# Reshaping an antibody Fv against a Rathayibacter ArsR family regulator

The surface covered by this antibody Fv consisted of two short helical stretches and a neighbouring arginine-rich loop on an ArsR family transcriptional regulator from Rathayibacter. All structures and binding outcomes described here were computed, and none came from an experiment.

Target: MSEYVRPANLTEALDRAIDVLGNRVKVAALLALQEGGATGTELAARLGVSQVLVRYHLVALERLGILTVEPPRSEVDVRRRYFHVDRSALACLVDALNVVLSNTSTEMLPIGGASRTSGLGRADRPAR

Starting design: VH: QVQLLQGGAGLLKPSETLSLTCAVYGGSVSDYNWSWIRQPPGKGLEWIGEILNDGSTNYNPSLESRISISVDTSKNQVFLRVRFVTAADTAVYFCSGVYDDDDLHGAFEIWGQGTMVTVSS VL: DIVMTQSPLSLPVTPGEPASISCRSSQSLRLSEEMSALVWYLQKPGQAPHLLIYLGSNLYSGVPGRFSGSGSGTDFTLKISRVEVEDVGVYYCMQNLELPYTFGQGTKLEIK

Predicted starting complex, target first:
Amino acid sequence: MSEYVRPANLTEALDRAIDVLGNRVKVAALLALQEGGATGTELAARLGVSQVLVRYHLVALERLGILTVEPPRSEVDVRRRYFHVDRSALACLVDALNVVLSNTSTEMLPIGGASRTSGLGRADRPAR
Amino acid sequence: QVQLLQGGAGLLKPSETLSLTCAVYGGSVSDYNWSWIRQPPGKGLEWIGEILNDGSTNYNPSLESRISISVDTSKNQVFLRVRFVTAADTAVYFCSGVYDDDDLHGAFEIWGQGTMVTVSS
Amino acid sequence: DIVMTQSPLSLPVTPGEPASISCRSSQSLRLSEEMSALVWYLQKPGQAPHLLIYLGSNLYSGVPGRFSGSGSGTDFTLKISRVEVEDVGVYYCMQNLELPYTFGQGTKLEIK
């Protein structure tokens, strides 16, 4: 029933990024897909992991919008779907980690001389 | 509905090669990942190997050097060969298919009827 | 290899009563809070095994609702809320997290 401890200072965007990029199977799958789309069976063979393990992680990444599938999902049962990385979505996920790096690179400062470290947790910040 | 009909079997002598077939009806052999599972008389189940729909194979290390699994798409059949059999290979052998679907759990949904193989002394 | 251990190995029951079968794995099978790479099969006398439960707790299509699976991590339970005569056979858990896939020893459910 209980979930992993999720410290209060993590935004939802940062927490998602940790869940994805802190997972070895998810990261390995993303690396393998950089060479082009692949089926779950092909990824299981390449990574040396079971079908259920790799497919669980691929479906999780698809739900998050990090992967897309070809052909698209429909009510017709399709035996072979190729998973592709949505590079824009992945970049946004990686960018959510930038709050750990720095507080002030090119971020606009609050008007009136307030703290310069506020507001850096947004996942939609462009990567540097 | 996909059905599996197993063939081959019988009584083997030690050192012979076990050869079994699994014929697929109502579907294409190419649409599934196939496994073989065996069960010695009065004992539990042992997964012995698989062939994936891309043709790659994985074998249980306990038989790895002796086992071969293959598919013949023209006959719509799956094959198992086990070389250099001994009495320890006496078992009922099952073929089983795993549907390659996004909701797939990797569980064995489709089973053949089983083929009894006896290796004499 | 992941070792799967079932208990009890023999389970005599009276029809209409509940039954509970335990399965333990030598390492975690957990995929998520709700899912584990754990499967339950029933092998009725003279038949091939058939699928009951997948991913730890998901009931396979066509399986009667009196069957349920629970547990996560390393400790799993199959329950039958009211045993029927047709439930006789050997129950197997299987892990499908890592190759080679491995089964428990089986639990023979039989009528007293």

Binder residues carry HC or LC for the heavy or light chain, and unprefixed residues belong to the target. Numbering is sequential along each chain and follows no antibody scheme. Each step was built on, and compared with, the best design so far, called the working design.

## Step 1

HC D101S/HC D102L/LC Y101M came out behind in the prediction and was dropped. In CDR-H3, HC Asp101 had paired with Arg79 and HC Asp102 with Arg55, Arg73 and Arg81, while LC Tyr101 of CDR-L3 lay against Ser50. The variant could not be placed reliably. Removing carboxylates from so basic a patch was a plausible cause, though the light-chain change may have contributed.

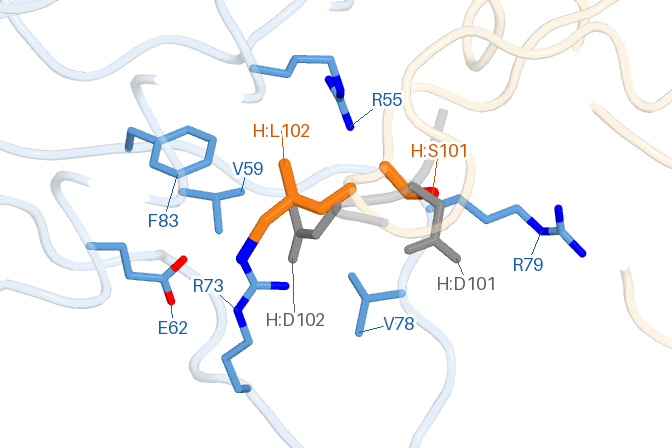
HC D101S/HC D102L near Arg55, Arg73 and Arg79, with old side chains gray, new ones orange and target residues blue. These views use one predicted model apiece and draw its polar contacts as dashes; the text goes by what most predictions agree on, which may be fewer bonds.

## Step 2

LC A37T was predicted to stabilize the complex and entered the working design. The CDR-L1 alanine had only grazed Val52, whereas threonine rested against it. The larger, branched side chain probably filled a small gap beside this hydrophobic residue.

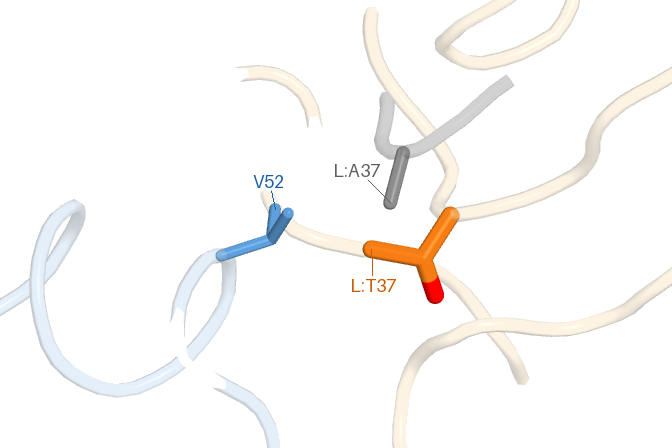
LC A37T beside Val52.

## Step 3

With HC N53T/HC S56Y/LC S32D, predicted affinity was higher, and all three changes were kept. In CDR-H2, HC Tyr56 covered Ala45, which the serine had scarcely reached, while HC Thr53, like the asparagine, only brushed Thr41. LC Asp32 in CDR-L1 preserved the contact with the target's Tyr56. Burial of Ala45 was the most visible gain, but it was not tested alone.

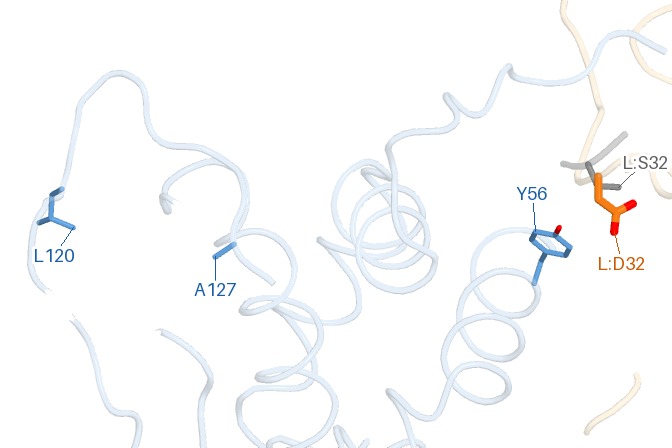
LC S32D with Tyr56, Leu120 and Ala127.

## Step 4

HC Y99R/HC D101N/HC L104V, all in CDR-H3, was expected to hurt and was discarded. HC Arg99 formed a salt bridge with Asp77 in place of the tyrosine's hydrogen bond and packing with Arg79. HC Asn101 kept the backbone bond to Arg55 and added a bond to the Val78 backbone, but HC Val104 lost the leucine's hold on Gln51 and Arg55. The Fv also shifted, separating HC Tyr56 from Ala45 and LC Met35 from Tyr56. The new polar contacts apparently did not repay the lost packing.

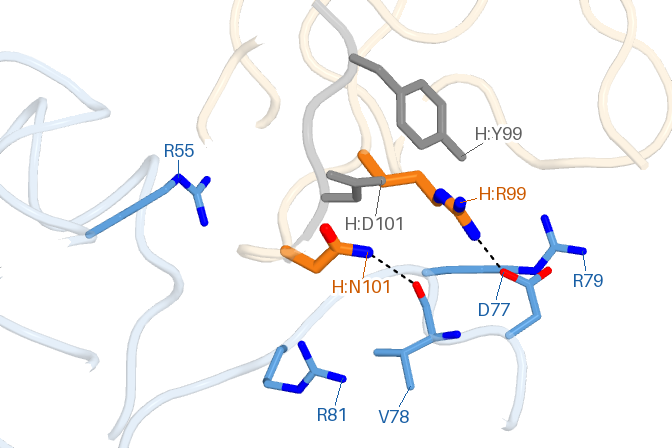
HC Y99R/HC D101N near Arg55, Asp77, Val78 and Arg79.

## Step 5

LC Y101H left the Fv far less likely to bind, by the model, and was rejected. The CDR-L3 tyrosine had lain only lightly against Ser50 and Gln51, yet the histidine variant had no dependable binding mode. Such faint contacts did not explain the loss. The tyrosine may have supported the loop or the pairing of the chains.

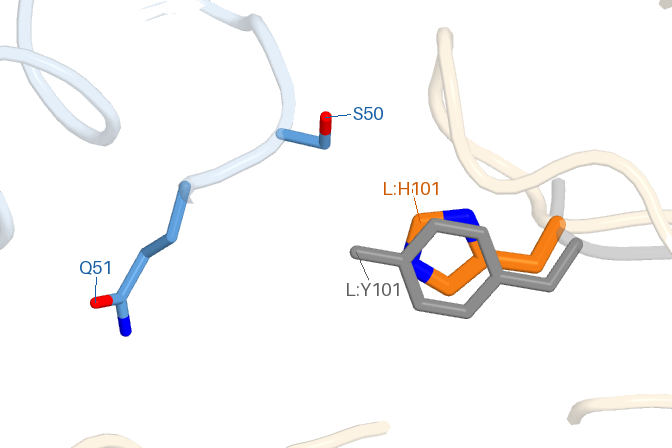
LC Y101H beside Ser50 and Gln51.

## Step 6

HC L104Q left predicted affinity essentially unchanged, so leucine stayed. Glutamine lay along Gln51 and Arg55 as leucine had, and added a hydrogen bond to Gln51. That bond may have merely replaced those the amide would otherwise make with water.

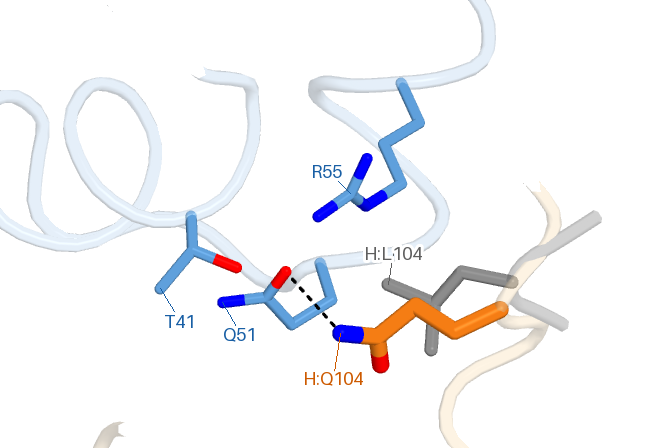
HC L104Q with Thr41, Gln51 and Arg55.

## Step 7

HC D100E/HC L104F/LC L31S fell far behind in the prediction and was set aside. HC Asp100 of CDR-H3 had bonded to Thr41 and paired with Arg55, HC Leu104 had lain along Gln51 and Arg55, and LC Leu31 of CDR-L1 had held Tyr56 by packing and a backbone bond. No trustworthy complex emerged. A longer acid, a bulky ring or the loss of leucine packing could each have been responsible.

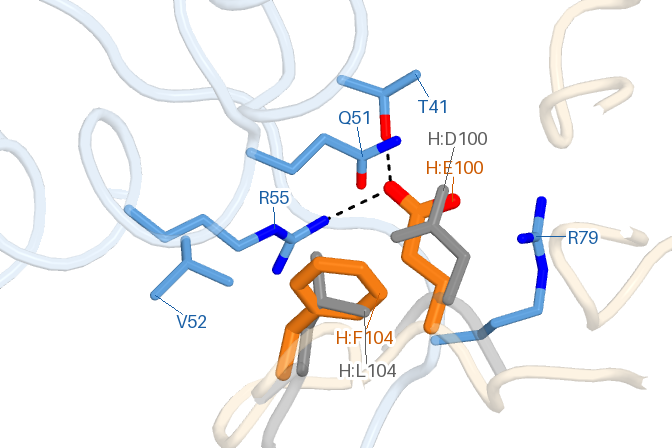
HC D100E/HC L104F near Thr41, Gln51, Arg55 and Arg79.

## Step 8

HC L104V made no appreciable difference to predicted binding and was not adopted. The shorter valine still met Arg55 but no longer reached Gln51, suggesting that the latter contact was dispensable. Valine alone was therefore unlikely to explain step 4.

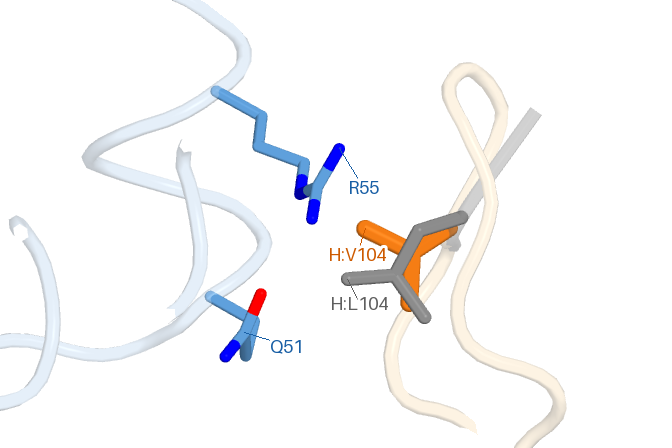
HC L104V beside Gln51 and Arg55.

## Step 9

Predicted affinity was much lower for HC D31A/HC D103G/LC L55G, which went no further. HC Asp31 in CDR-H1 had packed and formed a salt bridge with Arg79, HC Asp103 in CDR-H3 had sat near the like-charged Asp77, and LC Leu55 in CDR-L2 had skimmed Val52. The variant's placement was uncertain. Losing the Arg79 pairing, or loosening two loops with glycine, may have outweighed any relief of repulsion.

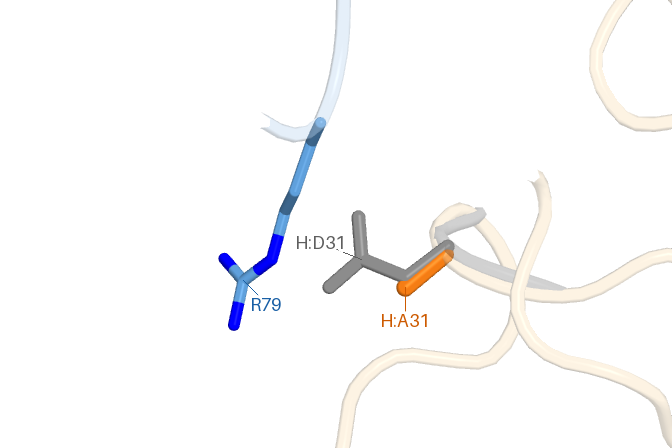
HC D31A beside Arg79, with the variant laid onto the earlier design's pose.

## Step 10

HC D102G/LC L31Y was predicted to destabilize the complex severely and was not kept. It removed the carboxylate that engaged Arg73 and Arg81, and put a larger ring where leucine had fitted against Tyr56. The model found no convincing arrangement. Both positions had featured in earlier losses, so the blame could not be divided.

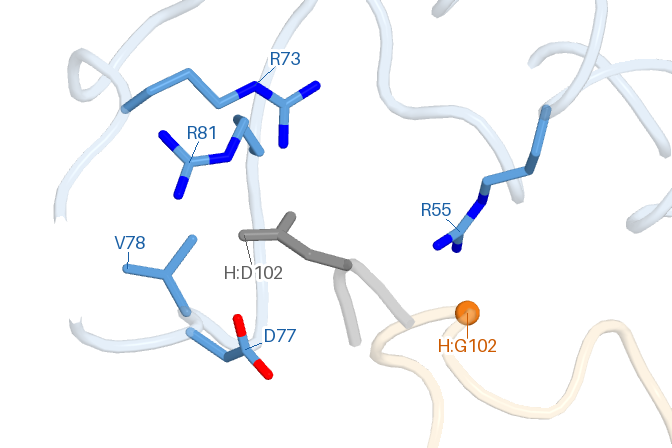
HC D102G near Arg73, Asp77 and Arg81, with the variant laid onto the earlier design's pose.

## Step 11

HC D54I/HC L104M came out ahead in the prediction and became the working design. The CDR-H2 aspartate had hovered at the edge of Thr41, Glu42 and Ala45, whereas isoleucine settled against Thr41 and Glu42. Methionine kept the leucine's contacts with Gln51 and Arg55. Replacing an acid near Glu42 with a nonpolar group seemed the likelier source of the gain, though it was not isolated.

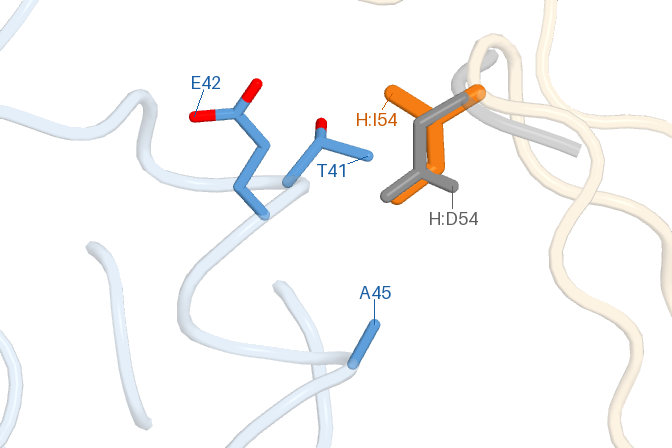
HC D54I with Thr41, Glu42 and Ala45.

## Step 12

LC R30E/LC M35Y/LC G56D made binding less likely, by the model, and the working design stood. In CDR-L1, LC Glu30 gave up the arginine's contact with Met1, and LC Tyr35 met Arg122 where methionine had met Tyr56. LC position 56, in CDR-L2, made no lasting contact as either residue. The Fv moved, and LC Leu31 and LC Asp32 lost their hydrogen bonds to Tyr56, which may account for the decline.

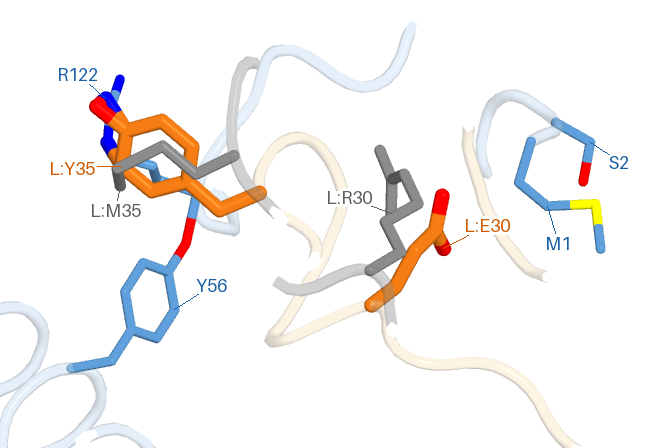
LC R30E/LC M35Y with Met1, Tyr56 and Arg122.

## Step 13

HC D101G/LC E33D/LC M35Y was expected to help and was carried forward. HC Gly101 retained the backbone bond to Arg55 without placing a negative charge near Asp77, and neighbouring HC Asp102 gained hydrogen bonds with Asp77 and the Val78 backbone. Glycine may have let CDR-H3 sit closer to the target loop.

The light chain offered little explanation. LC Asp33 in CDR-L1 just reached Ser2, LC Tyr35 touched Tyr56 more lightly than methionine had, and LC Leu31 lost its backbone bond to Tyr56.

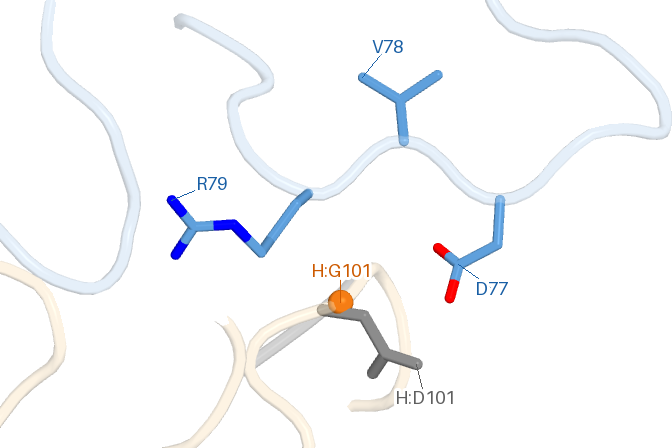
HC D101G beside Asp77, Val78 and Arg79.

## Step 14

HC G101Q/HC M104L lowered predicted affinity sharply and was abandoned. Glutamine leaned on Val78 and Arg79, and the backbone bond to Arg55 disappeared. Leucine lay against Tyr56 and Val59, whereas methionine had met Arg55. HC Asp102 also lost its Arg73 salt bridge and its hold on Asp77. Since leucine had served in earlier working designs, crowding by glutamine was the stronger suspect.

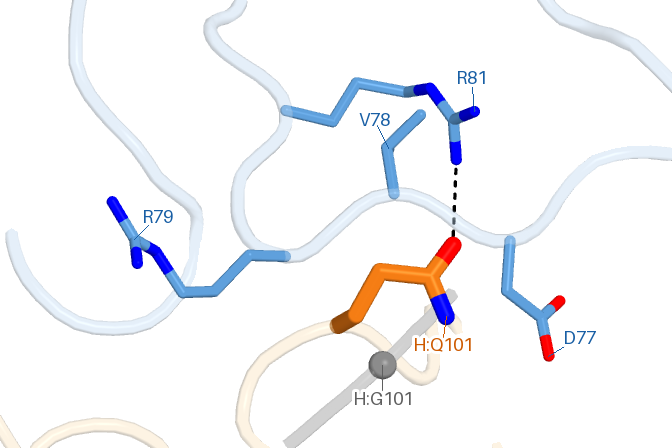
HC G101Q with Asp77, Val78, Arg79 and Arg81.

## Step 15

The prediction put HC I54L/HC Y56R behind the working design, which remained in place. Leucine kept the Glu42 contact but lost Thr41. Arginine still lay against Ala45 and added a hydrogen bond to its backbone. The branched isoleucine and flat tyrosine may simply have fitted this helix better.

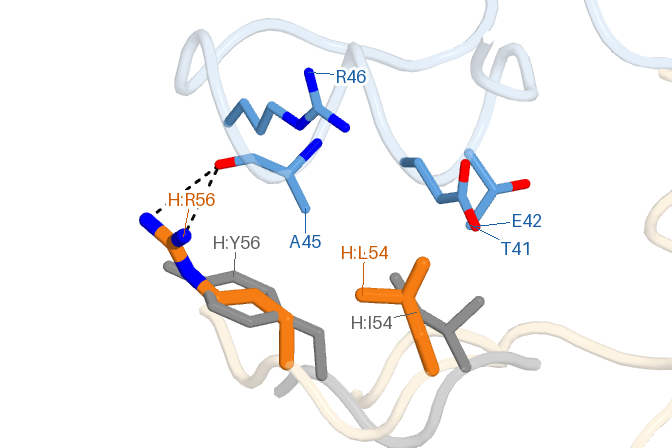
HC I54L/HC Y56R against Thr41, Glu42, Ala45 and Arg46.

## Step 16

HC N33S/LC R30E/LC L99F raised predicted affinity and was retained. LC Glu30 formed a salt bridge with Arg125, where the arginine had only grazed Tyr4. In CDR-L3, LC Phe99 reached Val49 and Ser50, which leucine had not, and LC Leu97 picked up Arg128. HC Ser33 in CDR-H1 stayed peripheral, like the asparagine. Either light-chain change could have supplied the gain, although LC R30E had found no partner in step 12.

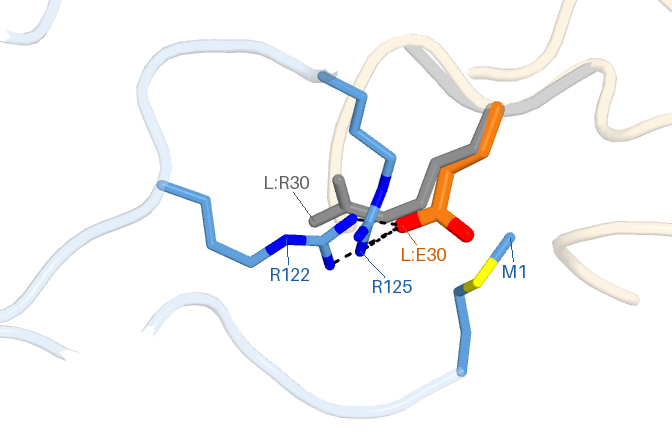
LC R30E with Met1, Arg122 and Arg125, the old binder laid onto the new pose.

## Step 17

HC Y99Q/HC D100L/LC L31G came out far behind in the prediction and was discarded. HC Leu100 could not reproduce the aspartate's hydrogen bond to Thr41 or its salt bridges with Arg55 and Arg79. HC Gln99 lost the tyrosine's faint contacts with Asp77 and Arg79, and LC Gly31 let go of Tyr56. The Fv shifted, breaking backbone bonds to Arg55 and Arg79. Losing the central carboxylate probably mattered, but so might the other changes.

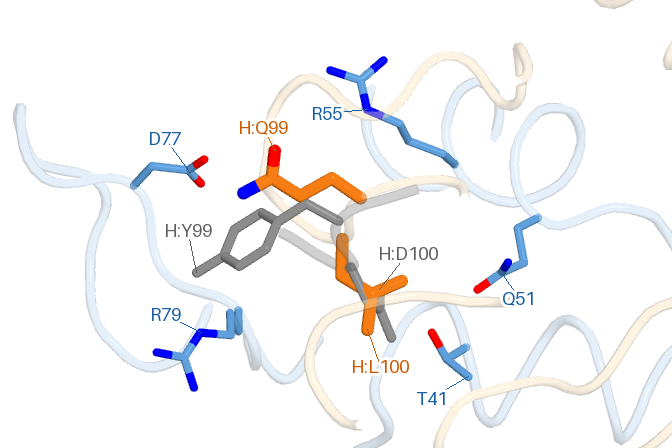
HC Y99Q/HC D100L near Thr41, Arg55, Asp77 and Arg79.

## What the target wants from a binder

The best design was that of step 16, combining the changes from steps 2, 3, 11, 13 and 16. It came out far ahead of the start in the prediction, with a confidently modelled interface.

Final design: VH: QVQLLQGGAGLLKPSETLSLTCAVYGGSVSDYSWSWIRQPPGKGLEWIGEILTIGYTNYNPSLESRISISVDTSKNQVFLRVRFVTAADTAVYFCSGVYDGDDMHGAFEIWGQGTMVTVSS VL: DIVMTQSPLSLPVTPGEPASISCRSSQSLELDDEYSTLVWYLQKPGQAPHLLIYLGSNLYSGVPGRFSGSGSGTDFTLKISRVEVEDVGVYYCMQNLEFPYTFGQGTKLEIK

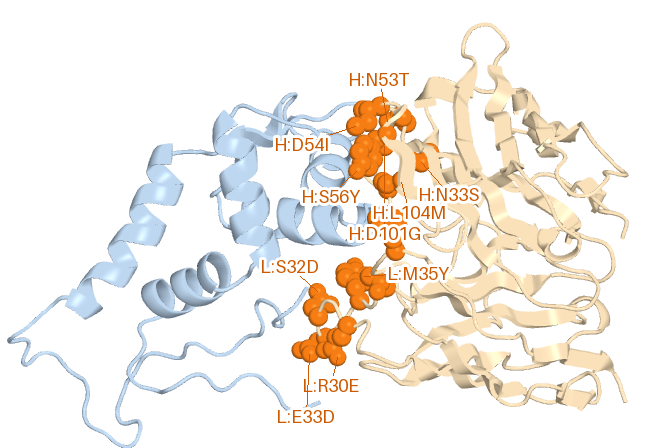
The final complex, with the target pale blue, the binder pale orange and side chains that differ from the start as orange spheres.

The predictions favored short acidic side chains facing the target's arginines: HC Asp100 at Arg55 and Arg79, HC Asp102 at Arg73 and Arg81, and HC Asp31 at Arg79. Between the CDR-H3 pair they favored glycine, next to the target's own Asp77. HC position 104 was permissive, with leucine, glutamine and valine about equal and methionine in the final design.

Around that charged centre, the model preferred close packing: HC Ile54 at Thr41 and Glu42, HC Tyr56 at Ala45, LC Thr37 at Val52, LC Leu31 at Tyr56, and LC Phe99 at Val49 and Ser50. LC Glu30 added a context-dependent pairing with Arg125. Of the retained changes, only LC A37T was tested alone.

The predictions argued against replacing LC Tyr101, particularly with histidine. They also disfavored altering the arginine-facing aspartates or LC Leu31, or restoring bulk at HC position 101, although that evidence came from combined changes. An extra hydrogen bond or salt bridge was not in itself enough to raise predicted affinity.